Designing a minibinder against gamma-glutamylcyclotransferase, one edit at a time

Target, gamma-glutamylcyclotransferase from Alphaproteobacteria (possibly one domain of it): MDRLEIVRRAEAYPFDLPEGSYVYGAAPGRSVGLEDRVPVLALGSNAAPSQLARKFPRLDAPIPVSRAVLRDHAVVYSAHFSRYGSLPASLTRLDGALAYVFVTWLTPEQLARMHETEGVGDRYDYEEAALPVTVEDAGRIARVGVYRGRAGPLRISGRPVRIAEIPTIRCPLPALTQPAALRLAHRRLAPEVTFEAFVSGIAGDEGYRREMSARLAELDAAMA

Starting binder, a 91-residue minibinder: MRRRSLVAASGGDARRLIRRLKRAAEEELEEEDEDSEEIRRLIEVLDDLDSSDESKIDASLIFLFISDLLGDVDNSRLRGGYSRLRRSSSR

Computed backbone of the complex, before any changes:
Amino acid sequence: MDRLEIVRRAEAYPFDLPEGSYVYGAAPGRSVGLEDRVPVLALGSNAAPSQLARKFPRLDAPIPVSRAVLRDHAVVYSAHFSRYGSLPASLTRLDGALAYVFVTWLTPEQLARMHETEGVGDRYDYEEAALPVTVEDAGRIARVGVYRGRAGPLRISGRPVRIAEIPTIRCPLPALTQPAALRLAHRRLAPEVTFEAFVSGIAGDEGYRREMSARLAELDAAMA
Amino acid sequence: MRRRSLVAASGGDARRLIRRLKRAAEEELEEEDEDSEEIRRLIEVLDDLDSSDESKIDASLIFLFISDLLGDVDNSRLRGGYSRLRRSSSR
């Protein structure tokens, strides 16, 4: 059962994304001021309560999570595997697209913890950028933190693949669900082993995960 | 103060607002010249929203998209018209 549960979790990315803005770790109805917090773009799983619980097992302060829209970008799969065996999110510029995203409002201490969980310096780099983000109930914001994936996007015939679970308007990119994207990766990298062995192997073995991630990133170079 | 609930609006209410705003934008385009590119973009996005499967998209998310797009449109009549239409649709 642990092996099947590992595969189910890998396929469930971006997990239990909320239906609206909320405050993680606060009593219902409690409001939290935003002035002492850094807004950080949550493209994939970092808006999900289950993911925040994993990253902040001892929460010192609530985390406001706001619905937002991001113009001129799409949320795509990164060509690497996370420690959970999923293909995680990355951001790509796409003029005219409107992506449904979130913003987490982190204290400086929470931001430092998030950097650790994102593997800043390994898989992602962090920057503050002037992205066209409009936040529910706060409007346009001048700057937002963003994690930039170091791997390129997962591609089909040279085109980045959009995460189907994340709503996007005016996005002509091919779309795959996480299960479908993982099966595509399985076919490309290790069709001789079962899908379950492939995914559980990636989740359980850092060396295998790094090898498969490096190979995934290289495969689409021949298609360009 | 409690906001008038956009979440209570049905997909039909949001689609009706989209269509009314599109008609207003088309009227403004007829009165503008080639520097109306923002209005043309607004009409295109409103068409895409009108044709999309909204069963899985919250109406308040659609209104957030529209508000963002209107922020780029330098036309006070359209922005004022949207605000009046949005208030009247929230009942």
């Amino acid at each position: 059962m642990d092996r099947l549960e590992i595969v189910r979790r890998a396929e469930a990315y971006p997990f239990d994304l909320p239906e609206g803005s909320y405050v993680y770790g606060a009593a219902p109805g409690r409001s939290v001021g935003l002035e002492d917090r850094v807004p950080v773009l949550a493209l994939g799983s970092n808006a999900a309560p289950s993911q925040l619980a994993r990253k902040f097992p001892r929460l010192d302060a609530p985390i406001p999570v706001s619905r937002a829209v991001l113009r001129d970008h799409a949320v795509v799969y990164s060509a690497h595997f996370s420690r959970y065996g999923s293909l995680p999110a990355s951001l790509t510029r796409l003029d005219g697209a409107l992506a449904y995203v979130f913003v987490t409002w982190l204290t400086p201490e929470q931001l430092a913890r998030m950097h650790e969980t994102e593997g800043v310096g390994d898989r992602y780099d962090y920057e503050e950028a002037a992205l066209p983000v409009t936040v529910e109930d706060a409007g346009r914001i001048a700057r937002v933190g963003v994690y930039r994936g170091r791997a390129g996007p997962l591609r089909i015939s040279g085109r980045p693949v959009r995460i189907a679970e994340i709503p996007t308007i005016r996005c002509p990119l091919p779309a795959l669900t996480q299960p479908a994207a993982l099966r595509l990766a399985h076919r490309r990298l290790a069709p001789e082993v079962t899908f379950e062995a492939f995914v559980s192997g990636i989740a359980g073995d850092e060396g295998y995960r790094r090898e498969m991630s490096a190979r995934l990133a290289e495969l689409d170079a021949a298609m360009a | 103060m409690r906001r008038r609930s956009l979440v209570a609006a049905s997909g039909g209410d949001a689609r009706r607002l989209i269509r009314r705003l599109k008609r207003a934008a088309e009227e403004e385009l007829e009165e503008e010249d080639e520097d109306s590119e923002e209005i043309r973009r607004l009409i295109e996005v409103l068409d895409d929203l009108d044709s999309s499967d909204e069963s899985k998209i919250d109406a308040s998310l659609i209104f957030l998209f529209i508000s963002d797009l209107l922020g780029d449109v330098d036309n006070s009549r359209l922005r004022g018209g949207y605000s009046r239409l949005r208030r009247s649709s929230s009942r």

The structures and the outcomes below are all computed; nothing here has been measured. The region of the target that matters combines strands and loops. Its greasy surface comes from A68, V69, L98, Y100, P167 and I169. Around that lie positive charges on R67, R71, R140 and R170, negative charges on E19, D72 and E136, and the small polar side chain of T134. A binder therefore has to offer greasy surface in some places and well-matched charge or polarity in others. Some numbers occur in both chains, so each residue is assigned to the target or the binder as it comes up.

Each candidate carries one or more edits to the best design so far, called the reference. A candidate that ranks higher replaces it; otherwise the reference stays. The starting binder is the first reference, and the model cannot place it on the target with any confidence.

The first candidate carries E44->G, in the binder's helix 2. It is predicted to be tolerated, ranking about level with the reference, which stays. The edit swaps a negatively charged side chain for none at all. Neither version has a trustworthy placement on the target, so there are no contacts to explain the result.

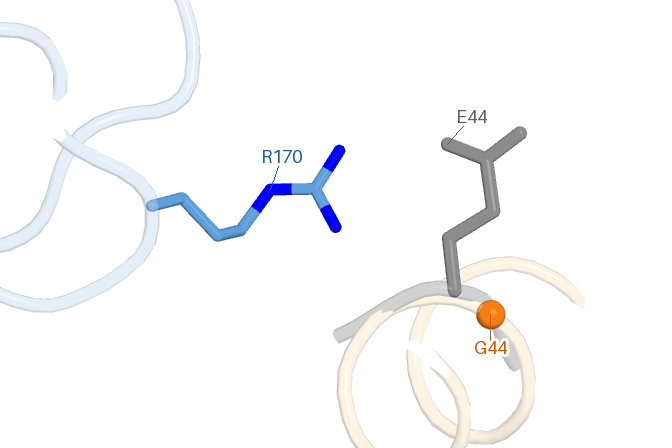
E44->G on the binder, with the old side chain in gray, the new residue in orange and target residue R170 in blue. These views use one predicted model apiece and draw its polar contacts as dashes; the description keeps to bonds found in a majority of the models.

The second candidate carries L49->Y, also in helix 2. It ranks lower, and the reference is unchanged. Tyrosine is bulkier than leucine and adds a polar hydroxyl to an aromatic ring. Whether either feature matters here cannot be read from the models, since both placements remain uncertain.

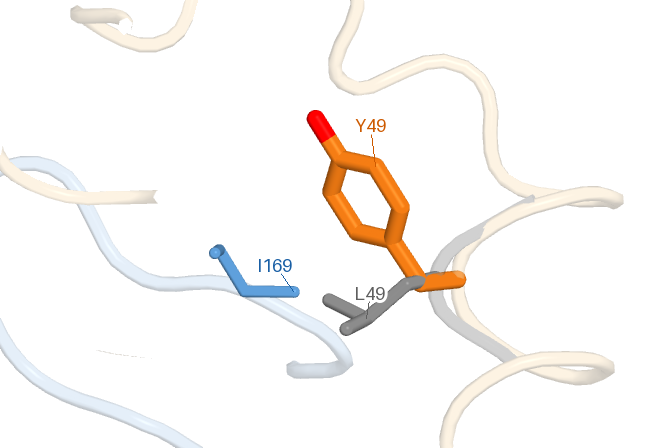
L49->Y on the binder, with the old binder laid onto the new pose and target residue I169 shown.

Next come three edits in helix 3: L61->H, D68->N and D72->N. Together they are computed to be unfavorable, so the reference stays. The first replaces a greasy side chain with a polar ring, and the other two remove negative charges. The target has several arginines that could welcome such charges, but without a confident pose that link stays a guess, and the three effects cannot be separated.

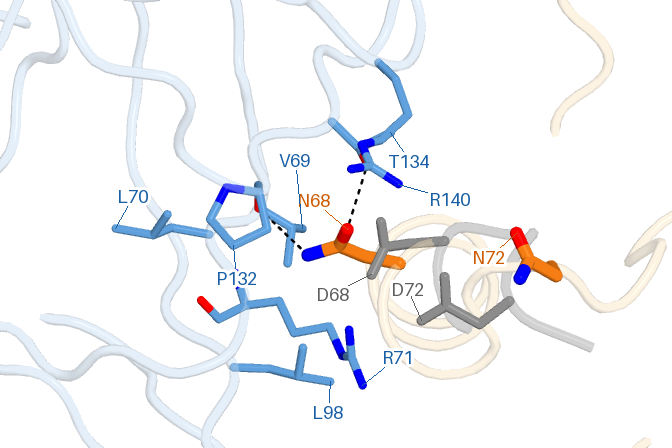
D68->N and D72->N on the binder, near target residues V69, L70, R71, L98, P132, T134 and R140.

The fourth candidate combines D53->W in a loop with L64->F and F65->V in helix 3. It is predicted to be advantageous and becomes the reference. There are no reliable earlier contacts to compare, but the new ones can be read. F64 packs against the target's A68, V69, T134, V135 and E136, while V65 rests on Y100 and I169. W53 makes no steady contact. Greasy side chains on a partly greasy surface probably help, though the gain belongs to the set of three.

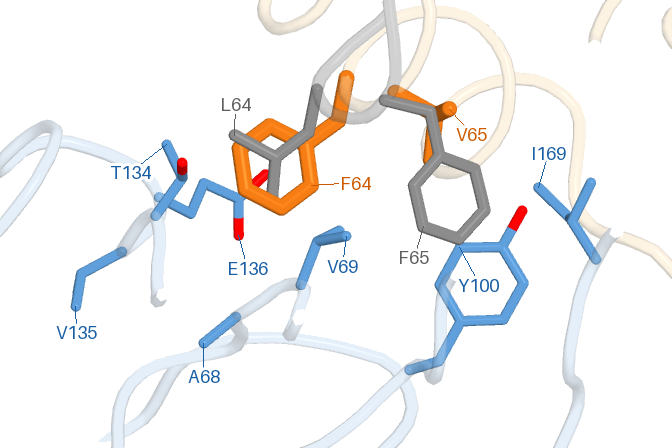
L64->F and F65->V on the binder, facing target residues A68, V69, Y100, T134, V135, E136 and I169.

The fifth candidate changes V45->E in helix 2 and F64->H, V65->M and D72->Q in helix 3. It ranks far lower, and the reference is kept. In the reference, V45 packs on the target's I169 and R170, F64 and V65 cover the greasy strands, and the binder's D72 forms salt bridges with R71 and R140. The candidate has no confident placement, so none of these contacts can be relied on. Putting charge or polarity where greasy contacts were, and removing a charge that had partners, is a likely cause, but no single edit can be blamed.

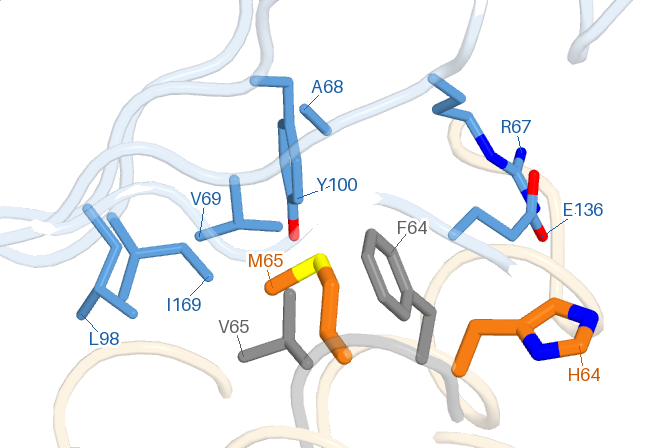
F64->H and V65->M on the binder, with the variant laid onto the earlier design's pose beside target residues R67, A68, V69, L98, Y100, E136 and I169.

Another set of four follows: R41->K, E44->Q and D48->P in helix 2, and L69->F in helix 3. It is predicted to be strongly damaging, and the reference stands. Before the edits, R41 pairs with the target's D72 despite sitting close to the like-charged R71. E44 forms a salt bridge with R170, D48's side chain hydrogen-bonds to R170's backbone, and L69 grazes L98. Afterward the placement is no longer confident. Proline tends to disrupt helices, which makes D48->P a plausible culprit, though the bundle does not prove it.

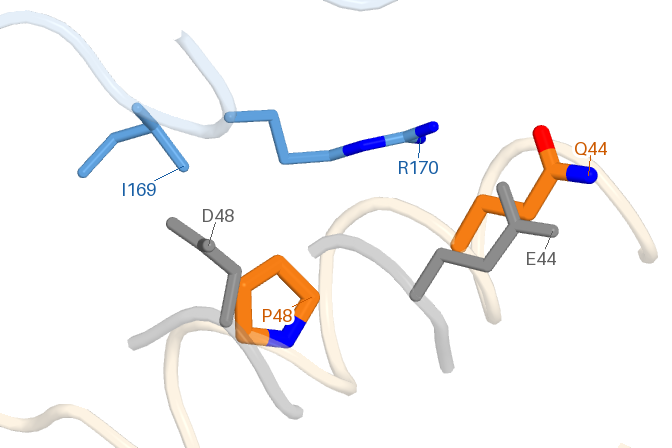
D48->P and E44->Q on the binder, close to target residues I169 and R170.

The seventh candidate brings back E44->G, now with L61->Q, D68->V and G71->E in helix 3. It ranks higher and becomes the reference. G44 gives up the salt bridge to R170 but hydrogen-bonds to that residue through its own backbone. Q61 still packs on Y100 but no longer on R67. V68 loses the hydrogen bond to T134 and the salt bridge to R140 that D68 had, and packs on V69 and T134 instead. E71 only grazes T134. Elsewhere, F64 gains contact with R67 while losing T134 and V135, and L69 now packs on L98. A greasy V68 beside the target's V69 may offset the lost charge pairing, but the four edits share the credit.

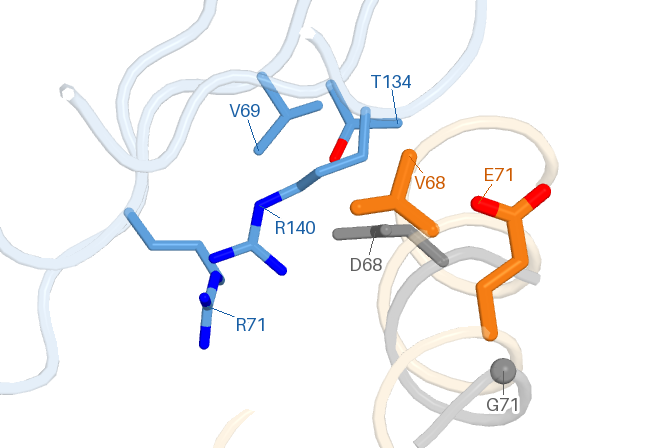
D68->V and G71->E on the binder, near target residues V69, R71, T134 and R140.

A single loop edit comes next: I57->M. It is computed to be favorable, and the candidate becomes the reference. I57 packs on the target's P167; M57 keeps that contact and adds I169. The binder's S60 also gains a hydrogen bond from its backbone to R67. Because this edit stands alone, the gain can be assigned to it. Methionine's longer, flexible side chain probably covers more of this greasy corner than isoleucine does.

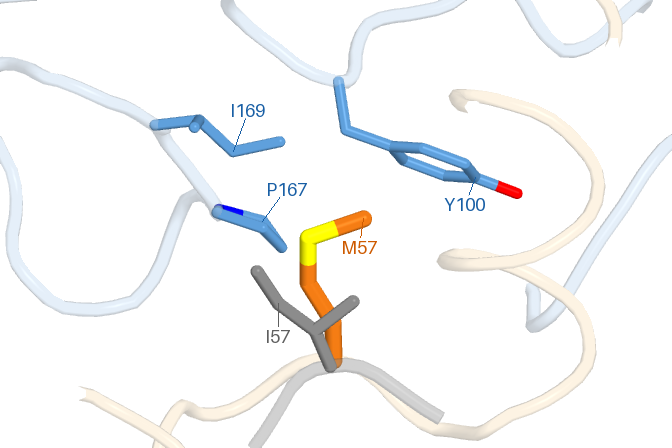
I57->M on the binder, with target residues Y100, P167 and I169.

The ninth candidate carries R2->S in a loop, V45->A and L49->F in helix 2, and F63->L in helix 3. It is predicted to be highly damaging, so the reference remains. V45 packs on the target's I169, whereas the smaller A45 makes only faint contact with L98, I169 and R170. F49 packs on I169 just as L49 did. Positions 2 and 63 have no steady contact before or after. The lost greasy bulk at 45 is the clearest change at the interface, but it is a thin explanation for so large a drop.

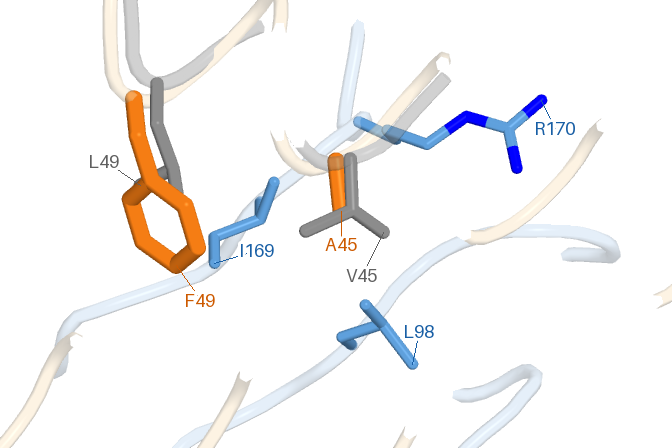
V45->A and L49->F on the binder, beside target residues L98, I169 and R170.

L49->F appears again in the tenth candidate, now with D58->T in a loop, V68->T in helix 3 and G81->A in helix 4. This set ranks higher and becomes the reference. F49 again packs on I169. D58 had sat near the target's E19, negative beside negative; T58 hydrogen-bonds to E19 and packs on it. T68 keeps V68's contacts with V69 and T134, and A81 touches nothing steadily. Q61 now packs on E19 and reaches its backbone with a hydrogen bond, and V65 adds V69. Relief from the like charges at position 58 is a reasonable explanation, but the edits were not tested apart.

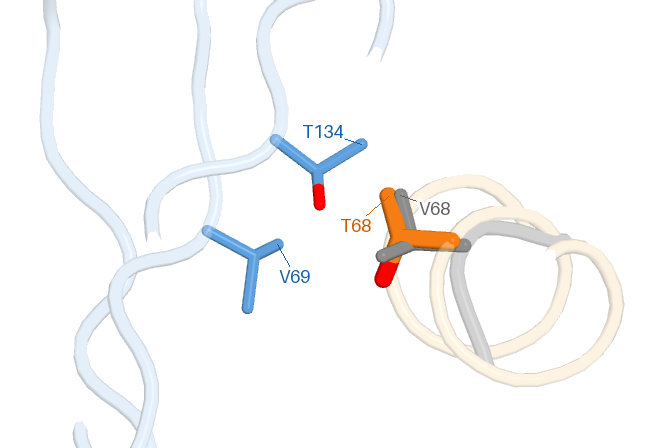
V68->T on the binder, facing target residues V69 and T134.

The eleventh candidate combines R41->A in helix 2 with F64->Y and V65->A in helix 3. It ranks far lower, and the reference holds. The side chains being replaced do visible work: R41 pairs with the target's D72, F64 packs on R67, A68, V69 and E136, and V65 packs on V69 and I169. With the edits, the confident pose is gone. Alanine removes the charge at 41 and much of the greasy bulk at 65, which probably hurts, while the tyrosine's share is unclear.

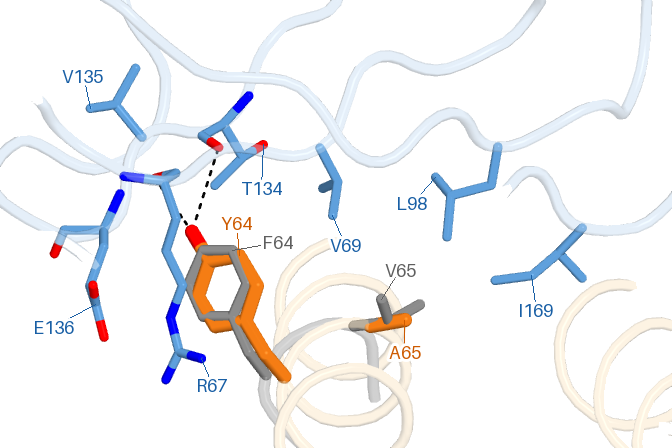
F64->Y and V65->A on the binder, near target residues R67, V69, L98, T134, V135, E136 and I169.

Next, R41->Q in helix 2 joins S60->Q, L69->Y and D72->E in helix 3. The set is computed to be unfavorable, and the reference stays. Q41 loses the salt bridge to the target's D72. S60's hydrogen bonds to R67, from backbone and side chain, give way to faint contact from Q60. Y69 keeps L98 and adds R71. E72 remains paired with R140 but not R71, so keeping the charge does not keep both partners. V65 also trades V69 for L98. The lost polar pairings are a likely reason, taken together.

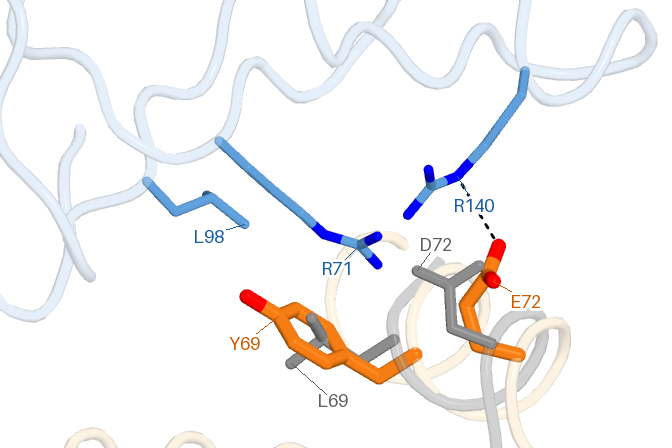
D72->E and L69->Y on the binder, with target residues R71, L98 and R140.

A lone edit in helix 3 follows: V65->H. It ranks far lower, leaving the reference in place. V65 packs on the target's V69 and I169; H65 keeps V69, takes up L98 and Y100, and loses I169. The binder's D48 shifts too, gaining a salt bridge with R170 but losing its packing on I169 and R170 and its hydrogen bond to R170's backbone. Here the drop does belong to one edit. Histidine is more polar than valine, which probably suits this greasy spot poorly even though it still makes contacts.

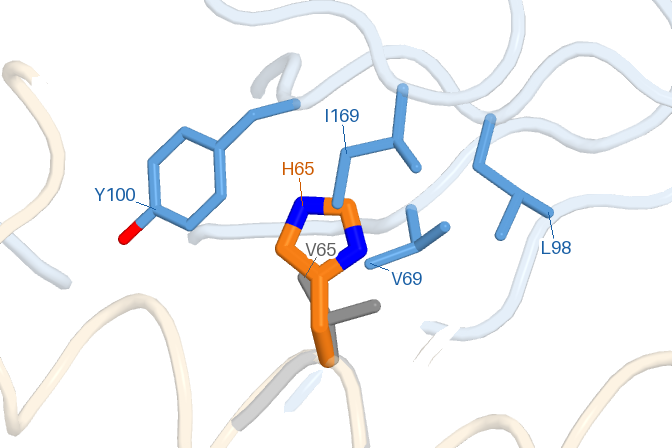
V65->H on the binder, among target residues V69, L98, Y100 and I169.

The next candidate changes D48->E in helix 2 and S60->K, L69->F and E71->N in helix 3. It is predicted to be severely damaging, and the reference is retained. E48 keeps all of D48's contacts with I169 and R170. K60 loses the hydrogen bonds to R67 and only grazes it, while F69 holds L98 and adds R71. N71 loses E71's faint touch on T134 and G139. Elsewhere, E38 gains a salt bridge with R71, and Q61 loses its hydrogen bond to E19's backbone. A positive lysine near the positive R67 is one plausible problem, but the bundle leaves it unproven.

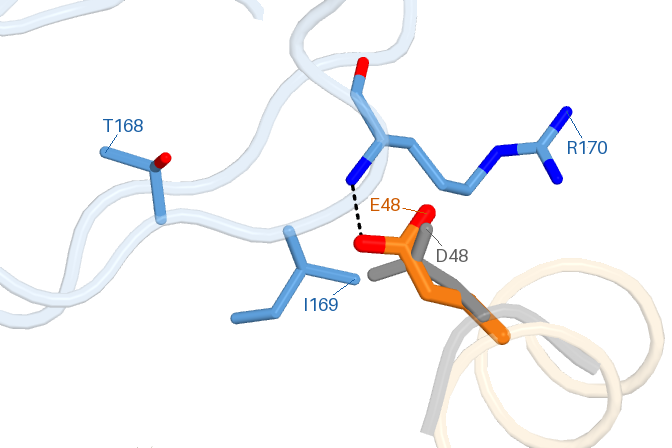
D48->E on the binder, close to target residues T168, I169 and R170.

E71->N is then tried by itself. It is predicted to be tolerated, ranking about level, so the reference does not change. The edit removes a negative charge, but E71 only brushed the target's T134 and G139, and N71 has no steady contact. With so little contact to lose, a flat result makes sense. It also suggests that this edit alone does not account for the previous candidate's drop.

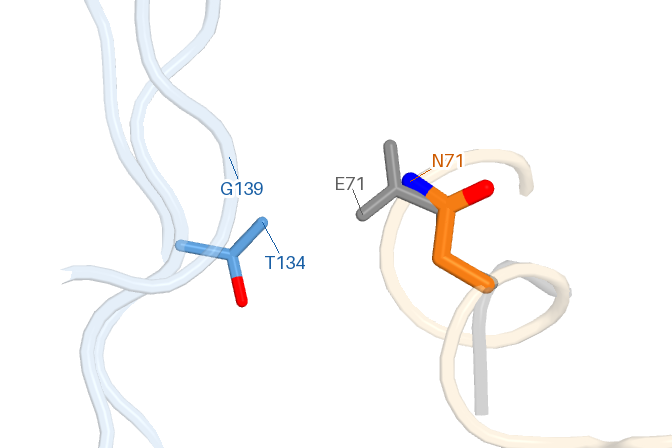
E71->N on the binder, near target residues T134 and G139.

The overall best is therefore the tenth candidate, which combines L49->F, D58->T, V68->T and G81->A with the edits carried forward before it. It ranks far higher than the starting binder, and its modelled placement is confident.

Final binder: MRRRSLVAASGGDARRLIRRLKRAAEEELEEEDEDSEEIRRLIGVLDDFDSSWESKMTASQIFFVISTLLEDVDNSRLRGAYSRLRRSSSR

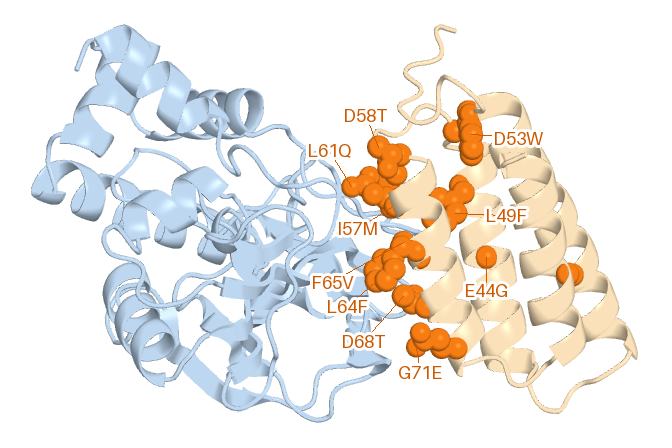
The whole final complex, with the target in pale blue, the binder in pale orange and the side chains that differ from the start as orange spheres.

What the predictions favor on this target is a greasy core bordered by specific polar contacts. In the core, position 65 wants valine: histidine alone ranks far lower, and methionine and alanine appear only in sets that do badly. Position 64 seems to want phenylalanine against R67, A68, V69 and E136, since histidine and tyrosine both occur in failing sets. M57, the best-supported gain, covers Y100, P167 and I169. V45 and F49 pack on I169, and L69 on L98. Alanine or glutamate at 45, and aromatic rings at 69, appear only in sets that rank lower.

Around the core, the binder's D72 bridges R71 and R140, while R41 pairs with the target's D72. Every replacement tried at either position comes in a lower-ranking set, so keeping both is the safer choice. S60 suits R67 better than glutamine or lysine, judging by the contacts. T58 and Q61 serve E19, where another negative charge looks unwise. D48 hydrogen-bonds to R170's backbone; proline there is a risk, while glutamate remains unresolved because it keeps the contacts within a failing set. G44 reaches R170 through its backbone. Position 68 accepts valine or threonine beside V69 and T134, and position 71 has little influence.

The things to avoid are polar side chains in the greasy core, lost bulk at 45 and 65, and like charges facing E19 or R67. Except at positions 57, 65 and 71, most of this advice rests on edits made together, and would be firmer if each were tested alone.